The target is an RNA methyltransferase from Alphaproteobacteria. Its site spans several strands and loops, with a run of charged side chains beside a hydrophobic patch.

Target sequence: MAYQEQLADRLRIALDPALPLEERRMFGGLIFLFAGRMLCGTSGEDFMFRVGAARMEEALRQTGARPVQLGDRAPMSGFVWVQGSAVAGDAIDRWLHWCLENQRGLEPAQKRAP

The starting binder is an antibody Fv: VH: EVQLLESGGGLVQPGGSLRLSCAVSGITVSSNYMNWVRQAPGKGLEWIGIILRVGSTSYATWAKGRFTISRDNSKNTVYLQMNSLRAEDTAVYYCARERPGGDDDSSFDLWGQGTLVTVSS VL: DIQMTQSPSSVSASVGDRVTITCQSSPSSFLSSVSWYQQKPGKAPKLLIYETSNLESGVPSRFSGSGSGTDFTLTISSLQPEDFATYYCGGNAFDSLGITFGGGTKVEIK

Co-folded model of the target and the binder:
């Protein structure tokens, strides 16, 4: 198992069950998808949050946060790992709020050319 | 006795449109991750897109805007709508199911026989 | 986006030979695993190996997979007449939900 069920359960409990989320095993972890896009997830002892480019600087100032990096390339814009032990109690709600605000900014109105 | 059967291929002129079907038996399409993959003659495999269990879709960057995946749960069928077709879209088109069960990454354990689309004047 | 580079592009071999095919992701170390597929002319691909080293049901034990990071290998320990085919690896790109396939390796009769 490449992720901890305890971390997955923390995401499940914190996310609104009315959202049309899909859990999918990906990249050695568990990813929560919303509208076919990554929202958040967990792998190993970390959470992954897609906070978006606008929130990235603030997200990286949080304890235990670091950029998602694919080998020698520049860090993935808008994606962070955060150590699960660094996300105490209801701090996860702030992270998920950032993810959901970013997700709303990605919605089809931006993708439909008028 | 799981079967995936693609249909709807044929000859189409550049700029045209075509809808492919993947009729599925033995499994429920809405309980599985269903994918489209293509293969140009003499070339390798190229992933097109996926429809998730909740009905959301995702596509390869090159396919966005021209190709759309949908399904009809009452007919247990997945569709690929292809628009603005070009000569380079000539290929055998496969539907494929992502292997179910508790491992970490995706793989395609069931494939249809494919349907040929030829885009030519 | 990742690229999956297979080597060699083709190999001529005799029945009984050991055949090794490699697959390398570039420029990523984010792959946790790959899958391997066999395809014969006019047929759909067939899954051989999932998650790097797990044999799909019904696949002969002469097939094995290994690797980690960016480098992965499919080995056929003793080539049989039915193994002459084209082989593909597949890996996941982080920013997509699908599989990026390697360019293929054709195994031919020597």
């Amino acid at each position: 198992m490449a992720y901890q069920e305890q971390l997955a359960d923390r995401l499940r409990i914190a996310l609104d069950p009315a959202l049309p989320l899909e859990e999918r095993r990906m990249f050695g972890g568990l990813i929560f998808l919303f509208a076919g896009r990554m929202l958040c997830g967990t792998s190993g002892e970390d959470f992954m949050f897609r906070v978006g480019a606008a929130r990235m600087e603030e997200a990286l100032r949080q304890t235990g946060a670091r950029p998602v990096q694919l080998g020698d390339r520049a860090p993935m814009s808008g994606f962070v790992w955060v150590q699960g032990s660094a996300v105490a109690g209801d701090a996860i709600d702030r992270w998920l709020h950032w993810c959901l605000e970013n997700q709303r900014g990605l919605e089809p109105a931006q993708k439909r050319a008028p | 006795e799981v079967q995936l059967l693609e249909s709807g291929g044929g000859l189409v002129q550049p700029g045209g449109s075509l809808r492919l079907s993947c009729a599925v038996s033995g499994i429920t399409v809405s309980s599985n991750y269903m994918n489209w993959v293509r293969q140009a003659p003499g070339k390798g495999l190229e992933w097109i897109g996926i429809i998730l269990r909740v009905g959301s879709t995702s596509y390869a960057t090159w396919a966005k805007g021209r190709f759309t995946i949908s399904r009809d749960n009452s007919k247990n069928t997945v569709y690929l709508q292809m628009n603005s077709l070009r000569a380079e879209d000539t290929a055998v088109y496969y539907c494929a199911r992502e292997r179910p069960g508790g491992d970490d990454d995706s793989s395609f354990d069931l494939w249809g026989q494919g349907t040929l689309v030829t885009v030519s004047s | 986006d990742i690229q999956m580079t297979q080597s060699p592009s083709s190999v001529s071999a005799s029945v009984g030979d050991r055949v090794t095919i490699t697959c390398q992701s570039s420029p990523s170390s984010f792959l946790s695993s790959v899958s391997w597929y066999q395809q014969k002319p006019g047929k759909a691909p067939k899954l051989l190996i999932y998650e790097t080293s797990n044999l799909e049901s019904g696949v002969p034990s002469r097939f094995s997979g290994s690797g980690s990071g960016t480098d992965f290998t499919l080995t056929i320990s003793s080539l049989q007449p039915e193994d002459f085919a084209t082989y593909y690896c597949g890996g996941n790109a982080f920013d997509s939900l699908g599989i990026t396939f390697g360019g293929g390796t054709k195994v031919e009769i020597k």

Numbering runs sequentially along each chain, not by an antibody scheme. Antibody residues are always marked heavy or light, and unmarked ones belong to the target. All structures and binding effects here come from computation, not measurement.

At the start, the heavy chain faces the charged stretch from E22 to R25, while the light chain covers hydrophobic residues including M26, F27 and L70.

The first design combines heavy R53Y and heavy E98L. Heavy R53, in CDR-H2, forms a salt bridge with E22 and a hydrogen bond to the E23 backbone, while heavy E98, in CDR-H3, pairs with R24. Predicted binding is sharply diminished, and the antibody cannot be placed with confidence. Removing both charge pairs is the likely cause, though their shares cannot be separated.

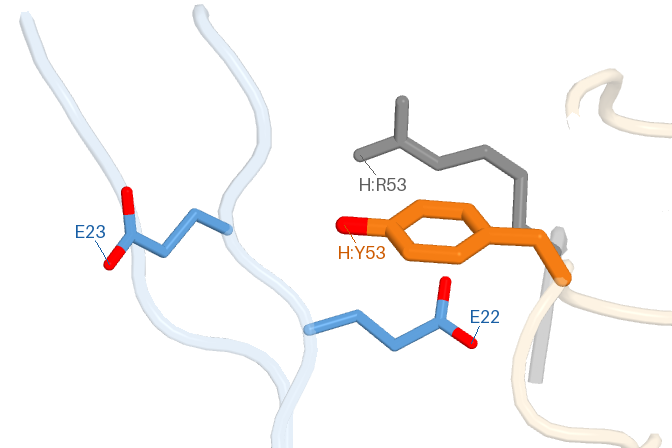
Heavy R53Y beside E22 and E23, with the old side chain in gray, the new one in orange and target residues in blue. Here and below, any dashes link polar atoms that lie close in one sampled model; some don't hold up in repeat predictions, and the text doesn't count them.

Next come heavy S58G, heavy E98D and heavy D105S. Heavy S58 grazes G36, heavy E98 bridges to R24, and heavy D105 brushes F27. In sum, the prediction is a large setback, with no reliable bound structure. Aspartate keeps the charge but may be too short to reach R24, although either companion mutation could contribute.

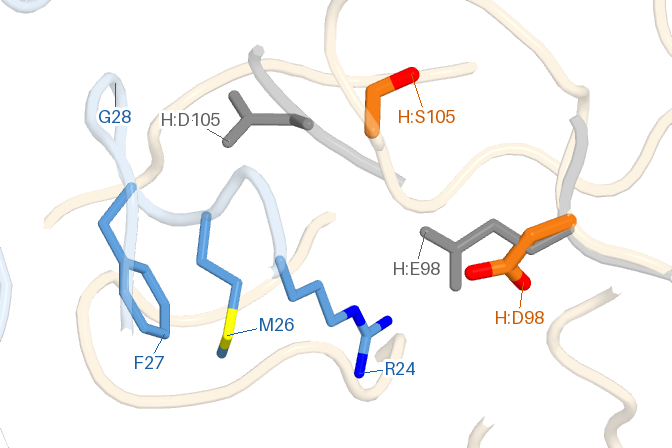
Heavy E98D and heavy D105S, overlaid on the earlier pose, with R24, M26, F27 and G28.

Light S29Y and light N92I enlarge residues that only skim L70 and F27, respectively. Predicted affinity stays about the same, so the starting design is kept. Light Y29 now lies against L70 and R73, and light I92 against F27, but the added contact brings no evident benefit.

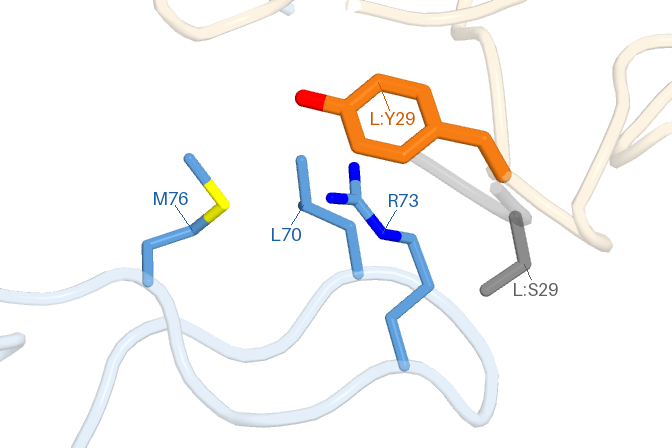
Light S29Y near L70, R73 and M76, with the old binder overlaid on the new pose.

Heavy Y33F is paired with light D95N. Heavy Y33 rests on E22 and R24 and hydrogen-bonds to E22 and the E23 backbone, while light D95 has no steady contact. The antibody is now expected to bind more readily, making this the best design so far. Heavy F33 keeps the packing without the hydrogen bonds, and light N95 meets F79. The hydroxyl appears dispensable, and a neutral amide may suit the hydrophobic patch better than a charge. Both mutations carry forward.

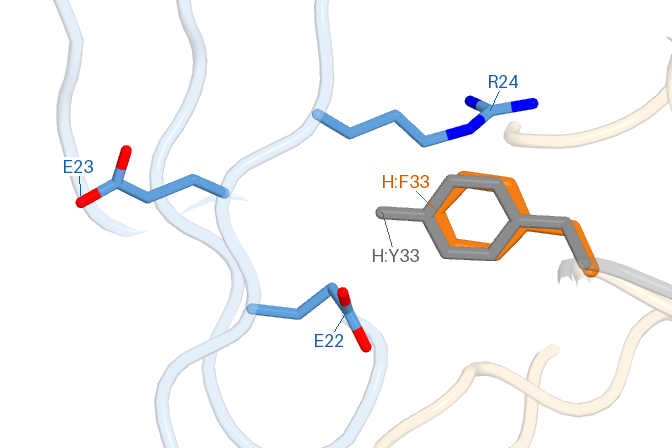
Heavy Y33F with E22, E23 and R24.

On that base come light F94Y and light N95G, both in CDR-L3. Light F94 nestles among F27, M38, V68, L70, M76 and F79, and light N95 touches F79. Modelled binding is diminished. Light Y94 retains only L70 and M76, and the glycine loses steady contact, although heavy D104 gains a hydrogen bond to the G28 backbone. A hydroxyl may be unwelcome in this greasy pocket, and glycine may also loosen the loop.

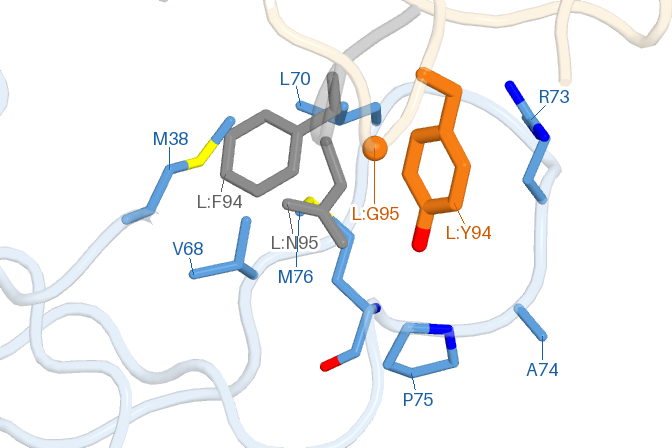
Light F94Y and light N95G with target residues including M38, V68, L70 and M76.

Heavy L52R replaces a leucine lying against E22 and L33, while light S96I replaces a serine at the fringe of M26 and F27. The computed result is a large setback, and no dependable pose emerges. Either larger side chain might crowd the interface, and arginine would bring a charge close to L33.

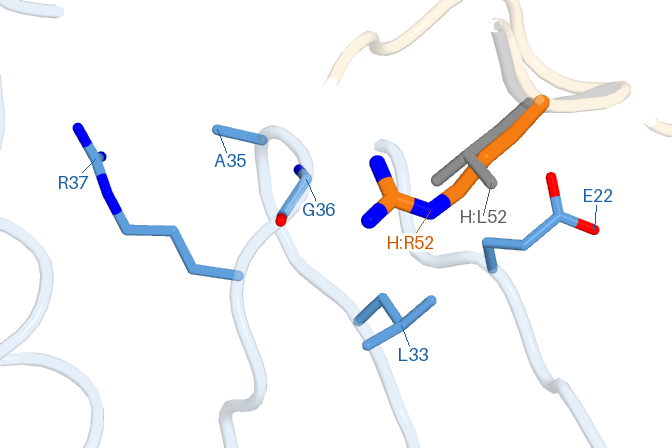
Heavy R52 in place of leucine, overlaid on the earlier pose near E22, L33 and A35.

Another design joins heavy R53A with light S28Q. Heavy R53 holds E22 and the E23 backbone, whereas light S28 only brushes the loop from L70 to R73. Predicted affinity goes down steeply, leaving the binding geometry uncertain. Both designs that remove this arginine fare badly, which suggests its charge and reach matter, though neither changes it alone.

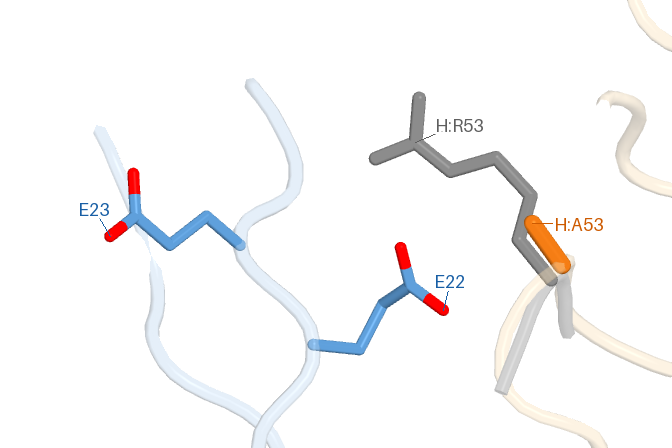
Heavy R53A, overlaid on the earlier pose, with E22 and E23.

Heavy D105H, light P27V and light F94L arrive together. In the best design so far, heavy D105 grazes R25, light P27 touches R73, and light F94 fills the hydrophobic pocket. This antibody is predicted to bind far less readily. Heavy H105 adds backbone hydrogen bonds with R24 and R25, and light V27 reaches L70 as well as R73. However, light L94 keeps only L70, and light F30 loses G71. An underfilled pocket probably outweighs the gains.

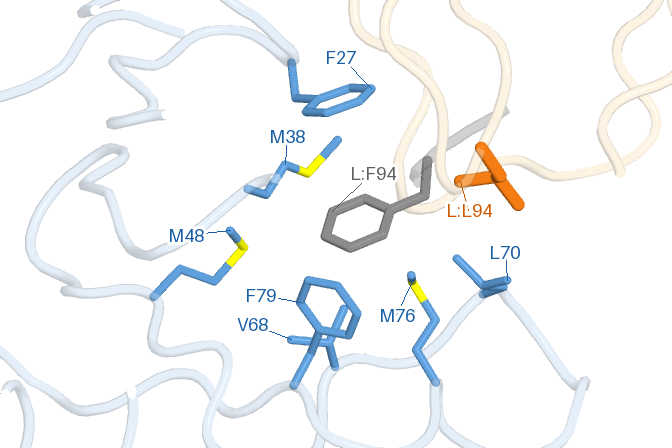
Light F94L amid F27, M38, M48, V68, L70, M76 and F79.

Next are heavy S58D and light L97P. Heavy S58 skims G36, while light L97 sits against M26 and L33 and hydrogen-bonds through its backbone to R24. Predicted binding is diminished. Heavy D58 still just skims G36, and the proline keeps the hydrogen bond but loses the packing. That loss seems the likeliest cause, despite new contacts from heavy G101 to R25 and light N95 to M38.

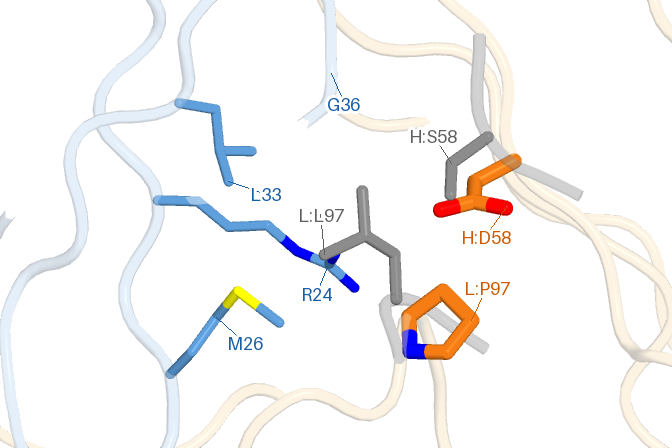
Light L97P and heavy S58D with R24, M26, L33 and G36.

Heavy D105S returns, this time with light S29Q. Heavy D105 hardly reaches R25, and light S29 rests against R73. The prediction is an improvement, and both mutations join the best design so far. Heavy S105 forms a backbone-to-backbone hydrogen bond with R25. Light Q29 lies along L70 and R73 and hydrogen-bonds to the latter, while light F94 picks up M48. Either mutation could be responsible, but heavy D105S now looks a less likely culprit in the earlier setback involving heavy E98D.

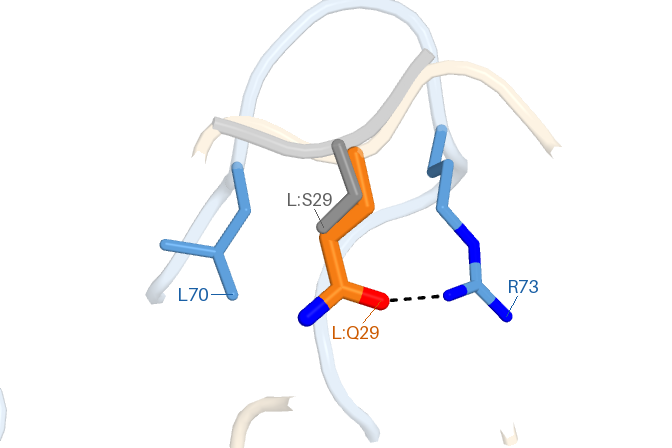
Light S29Q beside L70 and R73.

Heavy G101L changes a glycine with no steady contact, and light S32R changes a CDR-L1 serine that touches F27. The antibody is expected to bind far less readily, and its placement is uncertain. CDR-H3 may need the flexibility of glycine, or arginine's charge may sit poorly beside F27, but there are no trustworthy contacts to decide between them.

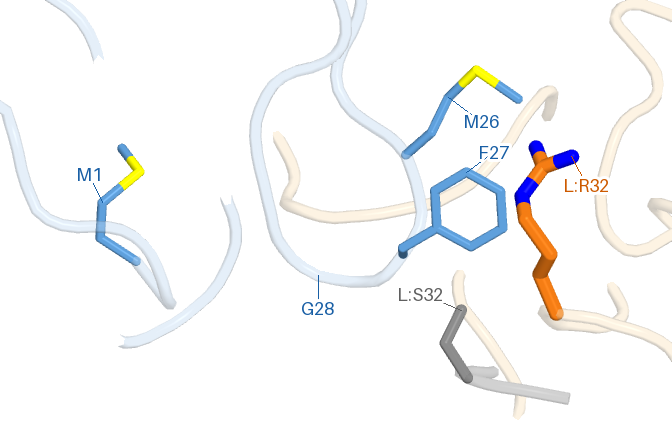
Light S32R with M1, M26, F27 and G28.

Light F30M, light N92I and light L97W follow. Light F30 contacts L70 and G71 and shares a backbone hydrogen bond with L70, and light N92 grazes F27. Light L97 covers M26, L33 and G36 while bonding to R24. Predicted affinity goes down sharply. Light W97 spreads over M26, I31, L33, R37 and M38, light I92 meets M26 and F27, and light M30 touches only L70. The backbone hydrogen bonds to R24 and L70 are gone, perhaps because the added bulk shifts the loops.

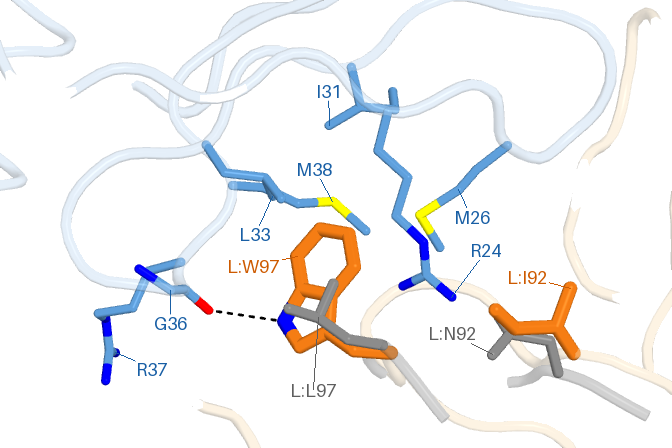
Light L97W and light N92I with target residues including R24, M26, L33 and M38.

Another design brings heavy N32Y, light S32F and light I99L. Of the old residues, only light S32 has a steady contact, with F27. The computed result is an improvement, and all three enter the best design so far. Light F32 covers both F27 and G28, though light Q29 loses its hydrogen bond to R73. An aromatic ring plausibly suits F27 better than serine or arginine does. The other two positions still make no steady contact, but could help indirectly.

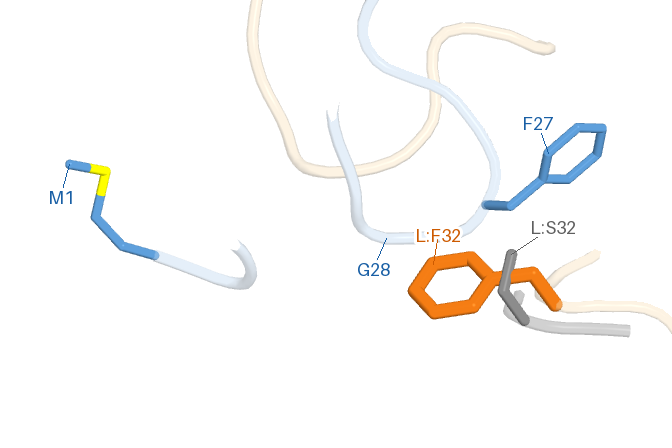
Light S32F with M1, F27 and G28.

Heavy D103E comes with light F32S and light L97V. Heavy D103 forms a salt bridge with R25, light F32 covers F27 and G28, and light L97 holds R24, M26, L33 and G36. The antibody is predicted to bind far less readily. Heavy E103 keeps the bridge, but light S32 retains only F27 and light V97 only G36. Elsewhere, heavy L52 loses L33, light Q29 loses L70, and light F30 loses its hydrogen bond to L70, although heavy D104 gains one to the F27 backbone. Shrinking two hydrophobic side chains probably leaves the interface poorly seated.

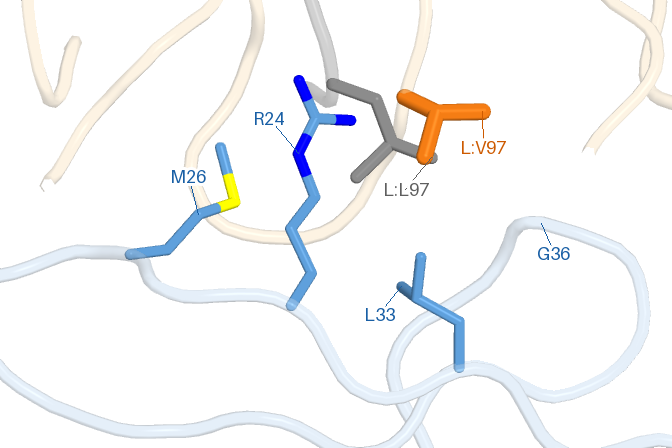
Light L97V with R24, M26, L33 and G36.

The best design overall carries heavy N32Y, heavy Y33F and heavy D105S, together with light S29Q, light S32F, light D95N and light I99L. Its modelled interface is confident, and its predicted binding is far better than that of the starting antibody.

Its sequence is: VH: EVQLLESGGGLVQPGGSLRLSCAVSGITVSSYFMNWVRQAPGKGLEWIGIILRVGSTSYATWAKGRFTISRDNSKNTVYLQMNSLRAEDTAVYYCARERPGGDDSSSFDLWGQGTLVTVSS VL: DIQMTQSPSSVSASVGDRVTITCQSSPSQFLFSVSWYQQKPGKAPKLLIYETSNLESGVPSRFSGSGSGTDFTLTISSLQPEDFATYYCGGNAFNSLGLTFGGGTKVEIK

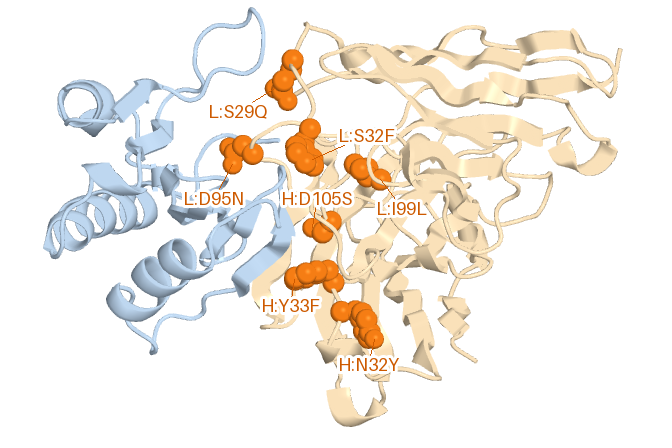
The final complex, with the target in pale blue, the antibody in pale orange and side chains that differ from the start as orange spheres.

Along the charged stretch, the predictions favor complementary charges with enough reach: heavy R53 for E22, heavy E98 for R24 and heavy D103 for R25. A small, neutral heavy S105 adds hydrogen bonds to R24 and R25, while heavy F33 and heavy L52 supply nonpolar packing.

On the hydrophobic patch, they favor a close fit. That means phenylalanine at light 94 for the pocket, leucine at light 97 for M26 and L33, and an aromatic ring at light 32 for F27. Light F30 holds L70, with neutral amides at light 29 and light 95 around the rim.

Because the mutations come in groups, these preferences are inferences. Still, the predictions argue against breaking the salt bridges, making light 94 smaller or more polar, resizing light 97, putting arginine at heavy 52 or light 32, and adding bulk at the expense of backbone hydrogen bonds.